The target was a CsbD-like domain-containing protein from Chloroflexota.

Target sequence: MNYDILRDKWDQVQGELMKWWERLNDDDLQRIDGSSDELARLLQERYGYSQQEALFQIDEFLEKTEAKLHLLQQQR

Starting minibinder sequence: GLSPEQQRIFEQIARDAMRDADKATKLSEFIATQRVALRRLRKHLNEEQYDRAVEQIRRMLLKKNEEKVAEALASGGGAAAKKLQQQ

All structures and mutation effects described here were predicted by computation, not measured in experiments.

## Variant 1: N65H

The starting design served as the baseline. N65H replaced Asn65, in binder helix 3, which hydrogen-bonded to target Gln52. Predicted binding was reduced. The histidine still lay against Gln52 but made no hydrogen bond, a likely cause of the decline. Elsewhere, binder Gln85 left target Gln52, and target Lys64 lost its salt bridge to binder Glu47 while gaining contact with binder Tyr50.

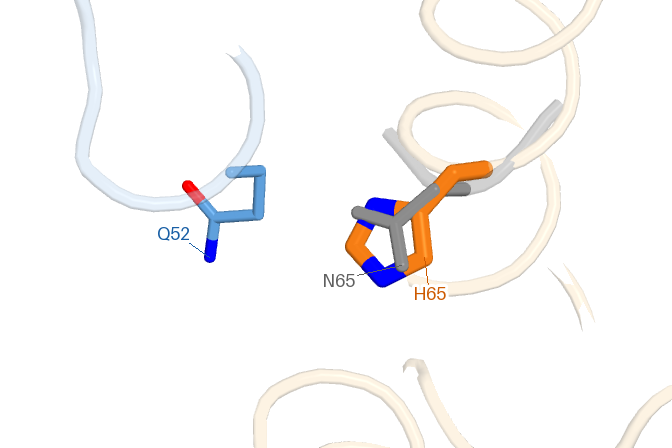
N65H beside target Gln52, with the old side chain in gray, the new one in orange and the target's residue in blue. Throughout, dashed lines are the polar contacts of just the one model drawn; the discussion ignores those that don't recur across predictions.

## Variant 2: R58F

R58F changed Arg58, in binder helix 3, which formed salt bridges with target Glu53 and Glu60 and rested against target Phe56 and Gln57. The variant was a much poorer predicted binder. It could not be placed reliably on the target, probably because a neutral ring cannot pair with the surrounding carboxylates.

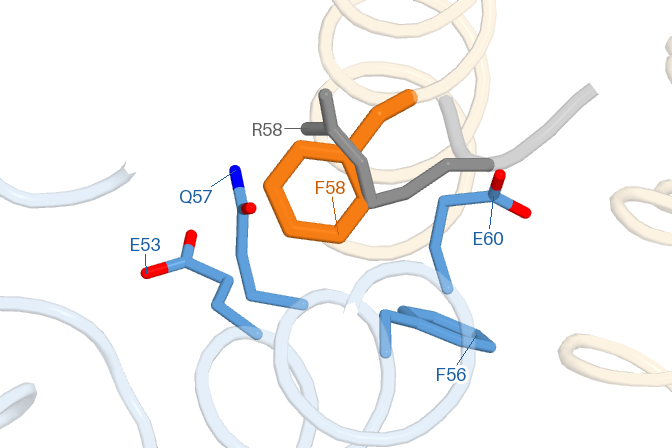
R58F with target Glu53, Phe56, Gln57 and Glu60.

## Variant 3: L27R

Leu27, in binder helix 2, lay against target Gln52. With L27R, predicted binding fell sharply. No dependable bound structure emerged. A long, charged side chain may have been a poor substitute for compact nonpolar packing at this end of the interface.

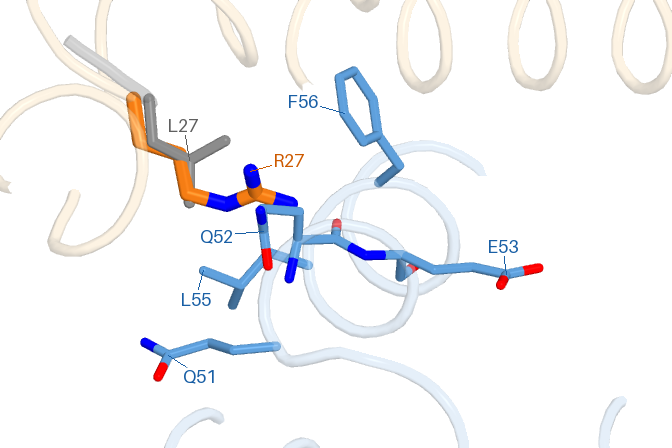
L27R laid onto the baseline pose, with target Gln51, Gln52, Glu53, Leu55 and Phe56.

## Variant 4: E47D

E47D shortened Glu47, in binder helix 3, which formed a salt bridge with target Lys64. Predicted binding was greatly reduced, and the binding mode became uncertain. Because aspartate retains the negative charge, the result suggested that the carboxylate needed the longer side chain to reach the lysine.

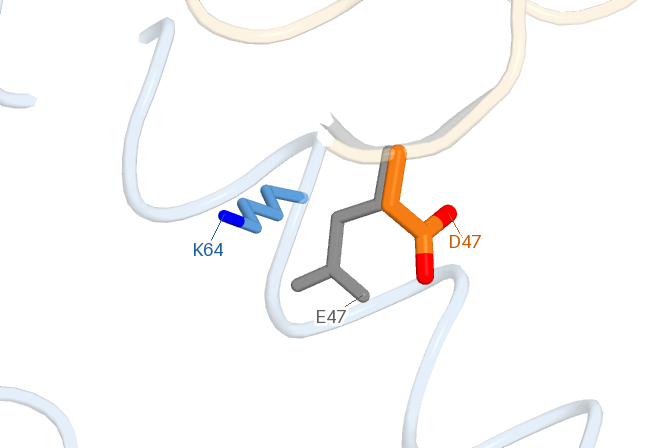
E47D laid onto the baseline pose, with target Lys64.

## Variant 5: I31T

I31T altered Ile31, in binder helix 2, which contacted target Leu55, Phe56 and Asp59. The result was a far poorer predicted binder, with no reliable placement on the target. Threonine is also branched but is smaller and polar, so it probably covered the hydrophobic patch of Leu55 and Phe56 less well.

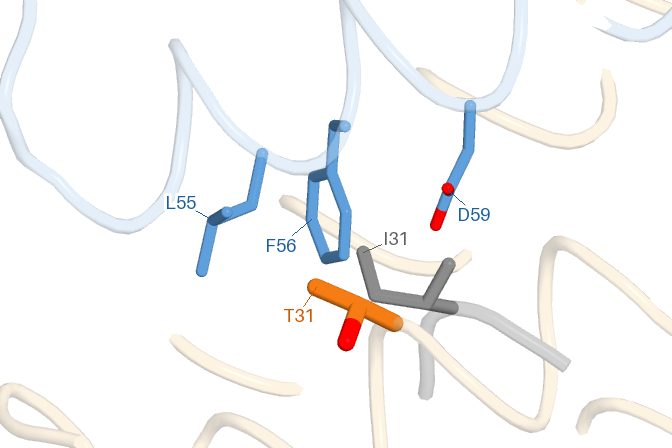
I31T with target Leu55, Phe56 and Asp59.

## Variant 6: D51S

Asp51, one turn from Glu47 in binder helix 3, was also salt-bridged to target Lys64. D51S caused a large drop in predicted binding. The complex could not be modelled with confidence. Serine is short and uncharged, and the remaining glutamate apparently could not compensate for the missing ion pair.

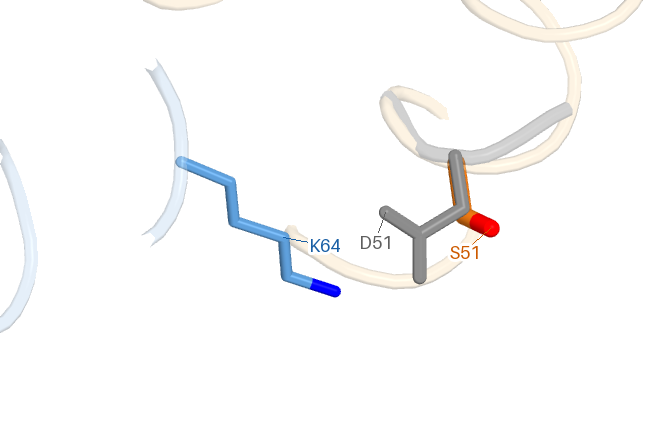
D51S laid onto the baseline pose, with target Lys64.

## Variant 7: Q34Y

Q34Y replaced Gln34, in binder helix 2, which both touched target Phe56 and hydrogen-bonded to its backbone. This variant was a poorer predicted binder. The tyrosine contacted target Phe56 and Asp59 but lacked the backbone bond. Binder Ile31 lost contact with target Asp59, binder Arg58 lost contact with target Gln57, and binder Asp51 approached the like-charged target Glu60. The bulky ring seemed to have disturbed its neighbours as well as removing a polar anchor.

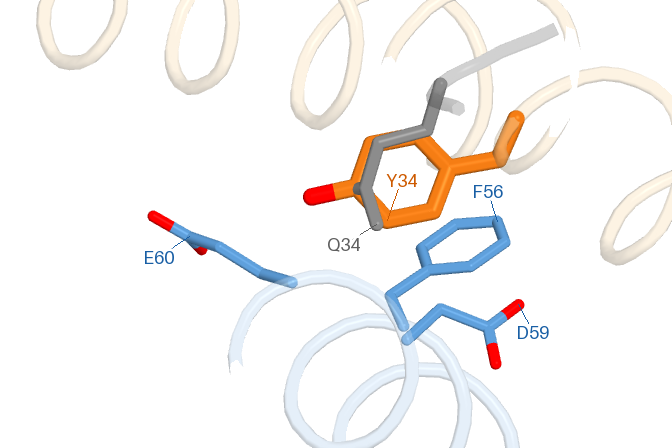
Q34Y with target Phe56, Asp59 and Glu60.

## Variant 8: R42K

Arg42, in binder helix 2, only grazed target Glu63, Lys64 and Ala67. R42K made the design a much poorer predicted binder, and its position on the target was left unresolved. The arginine's faint contacts did not explain so large an effect from a mutation that conserved the charge.

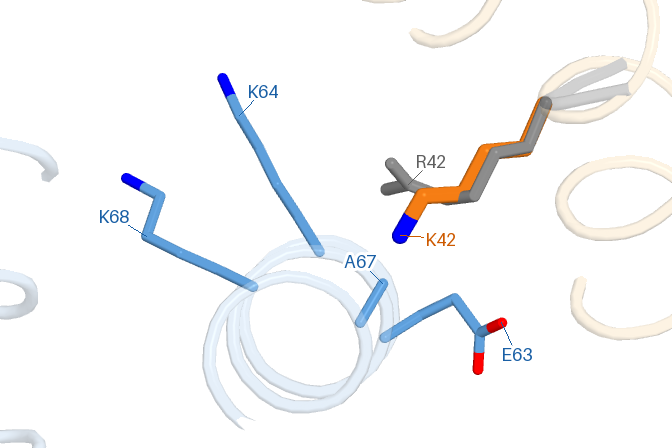
R42K laid onto the baseline pose, with target Glu63, Lys64, Ala67 and Lys68.

## Variant 9: R42L

R42L placed leucine at the same binder position, where arginine had brushed target Glu63, Lys64 and Ala67. Predicted binding was improved, and this variant became the baseline. The leucine made only light contact with Ala67. A nonpolar side chain may have suited that methyl group while removing positive charge near target Lys64. This would fit leucine outperforming both basic residues, although it would not explain the gap between arginine and lysine.

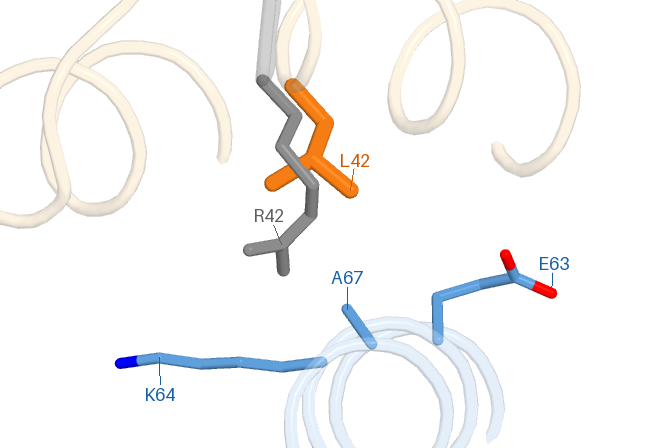
R42L with target Glu63, Lys64 and Ala67.

## Variant 10: V54A

On the R42L baseline, V54A trimmed Val54, in binder helix 3, which sat against target Glu60. The variant was a better predicted binder, and the mutation was carried forward with R42L. Alanine kept the contact with Glu60, and binder Tyr50 settled against target Lys64. The smaller, helix-favoring residue may have allowed a closer fit. The Tyr50 contact was not enough by itself to explain the gain, since it had also appeared with N65H.

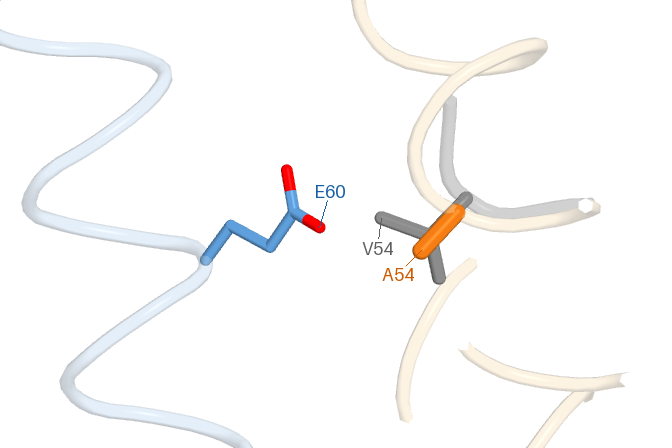
V54A with target Glu60.

## Variant 11: R39Y

R39Y changed Arg39, in binder helix 2, which lay along target Glu63 and formed a salt bridge with it. Predicted binding declined relative to the baseline. The tyrosine made only marginal contact with Glu63, so the loss of both charge pairing and close packing was the likely cause.

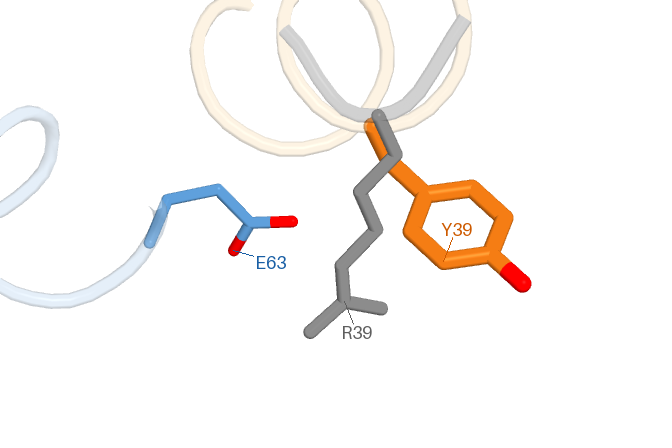
R39Y with target Glu63.

## Variant 12: F30W

Phe30, in binder helix 2, rested against target Phe56. Enlarging it through F30W strongly reduced predicted binding. Tryptophan kept that contact and binder Leu27 gained one with target Leu55, but binder Asn65 lost its hydrogen bond to target Gln52. The larger ring may have shifted the fit enough to break this bond, which had also been missing with N65H.

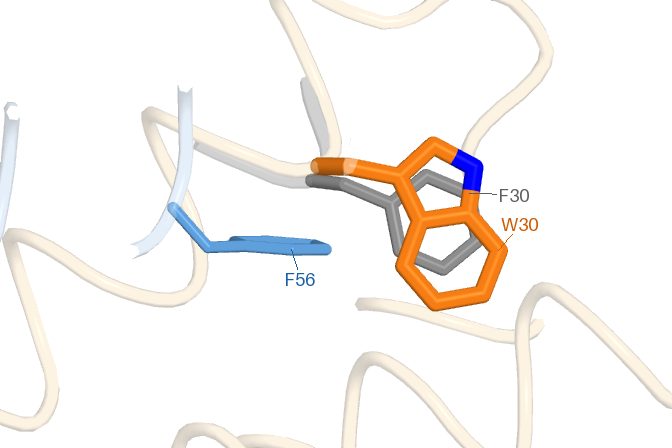
F30W with target Phe56.

## Variant 13: T33I

T33I replaced Thr33, in binder helix 2, which had no persistent contact with the target. Predicted binding was essentially unchanged, and the baseline was retained. Isoleucine did not engage the target either, consistent with a position outside the binding surface.

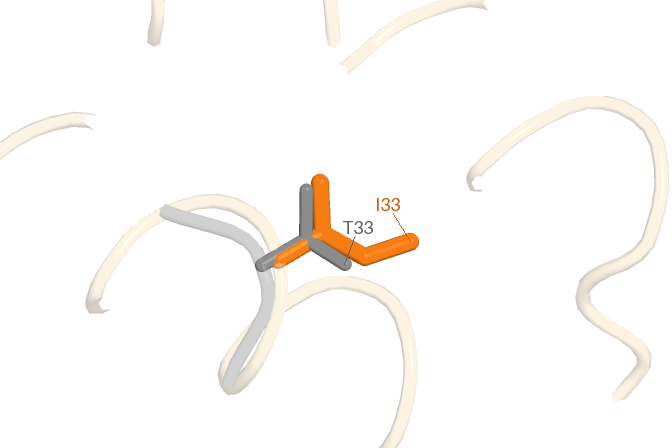
T33I, with no target residue close enough to be drawn.

## Variant 14: L61E

Leu61, in binder helix 3, was among the nonpolar residues around target Phe56. L61E yielded a far poorer predicted binder, for which no trustworthy complex was obtained. A carboxylate is costly to bury against an aromatic ring, and it may also have been repelled by the largely acidic target surface.

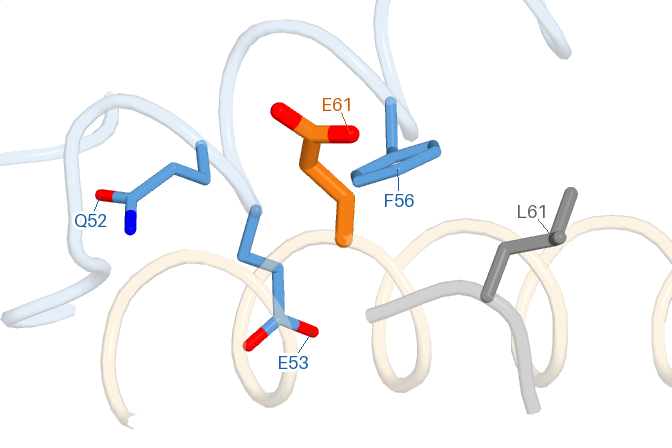
L61E laid onto the baseline pose, with target Gln52, Glu53 and Phe56.

## Variant 15: L38R

L38R altered Leu38, in binder helix 2, which contacted target Glu60 and Glu63. Predicted binding was greatly reduced. The arginine still touched Glu60 and formed salt bridges with target Asp59 and Glu63, but interactions present in the baseline disappeared. Binder Gln34 lost a hydrogen bond to Asp59, and binder Arg35 lost its packing and salt bridge with Glu63. The new charge appeared to compete with its neighbours for acidic partners that were already engaged.

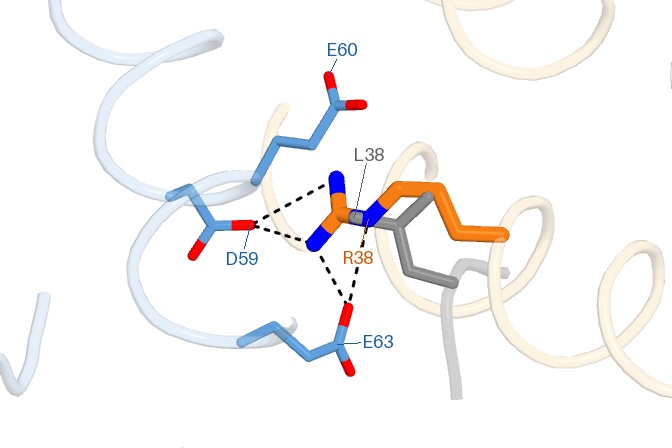
L38R with target Asp59, Glu60 and Glu63.

## Variant 16: L84F

Leu84, in binder helix 4, was in slight contact with target Gln52. L84F left predicted binding about the same and was not adopted. Phenylalanine likewise only skimmed Gln52, suggesting that the position was too peripheral for extra bulk to matter.

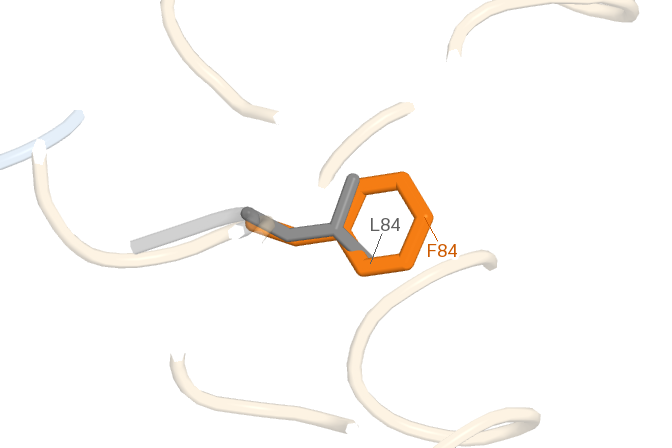
L84F, with no target residue close enough to be drawn.

## Final design and target preferences

The best design combined R42L and V54A. It was a far better predicted binder than the starting design, and its interface was modelled with confidence.

Final sequence: GLSPEQQRIFEQIARDAMRDADKATKLSEFIATQRVALRRLLKHLNEEQYDRAAEQIRRMLLKKNEEKVAEALASGGGAAAKKLQQQ

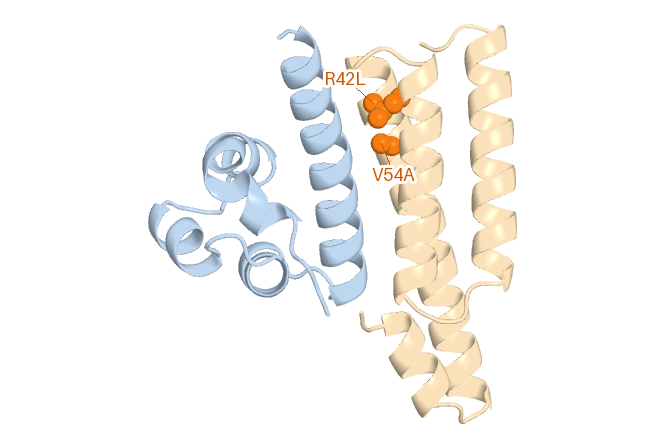
The whole final complex, with the target in pale blue, the binder in pale orange and the side chains changed by R42L and V54A as orange spheres.

The modelled site was a helical stretch of the target, bound mainly by binder helices 2 and 3. At its hydrophobic core, target Phe56 was surrounded by binder Phe30, Ile31, Leu61 and Leu62, the last of which was not varied. The predictions favored well-fitted nonpolar side chains here and at binder Leu27, beside target Gln52. They also favored the amides of binder Gln34 and Asn65, which hydrogen-bonded to the target's Phe56 backbone and to Gln52, respectively.

Around this core, the predictions favored complementary charges with suitable reach. Binder Arg35, also not varied, paired with target Asp59 and Glu63, binder Arg39 with target Glu63, and binder Arg58 with target Glu60. Target Lys64 was best served by glutamate at binder position 47 and aspartate at 51. Nonpolar residues were preferred between and beside these pairs: leucine at binder position 38, leucine at 42 against target Ala67, and a small alanine at 54 against target Glu60.

The predictions argued against polar or charged replacements in the core, a larger ring at binder position 30, aromatic residues in place of the hydrogen-bonding amides or paired arginines, and shortening or neutralizing the binder's acids at target Lys64. They also disfavored adding a charge where the target's acidic groups already had partners.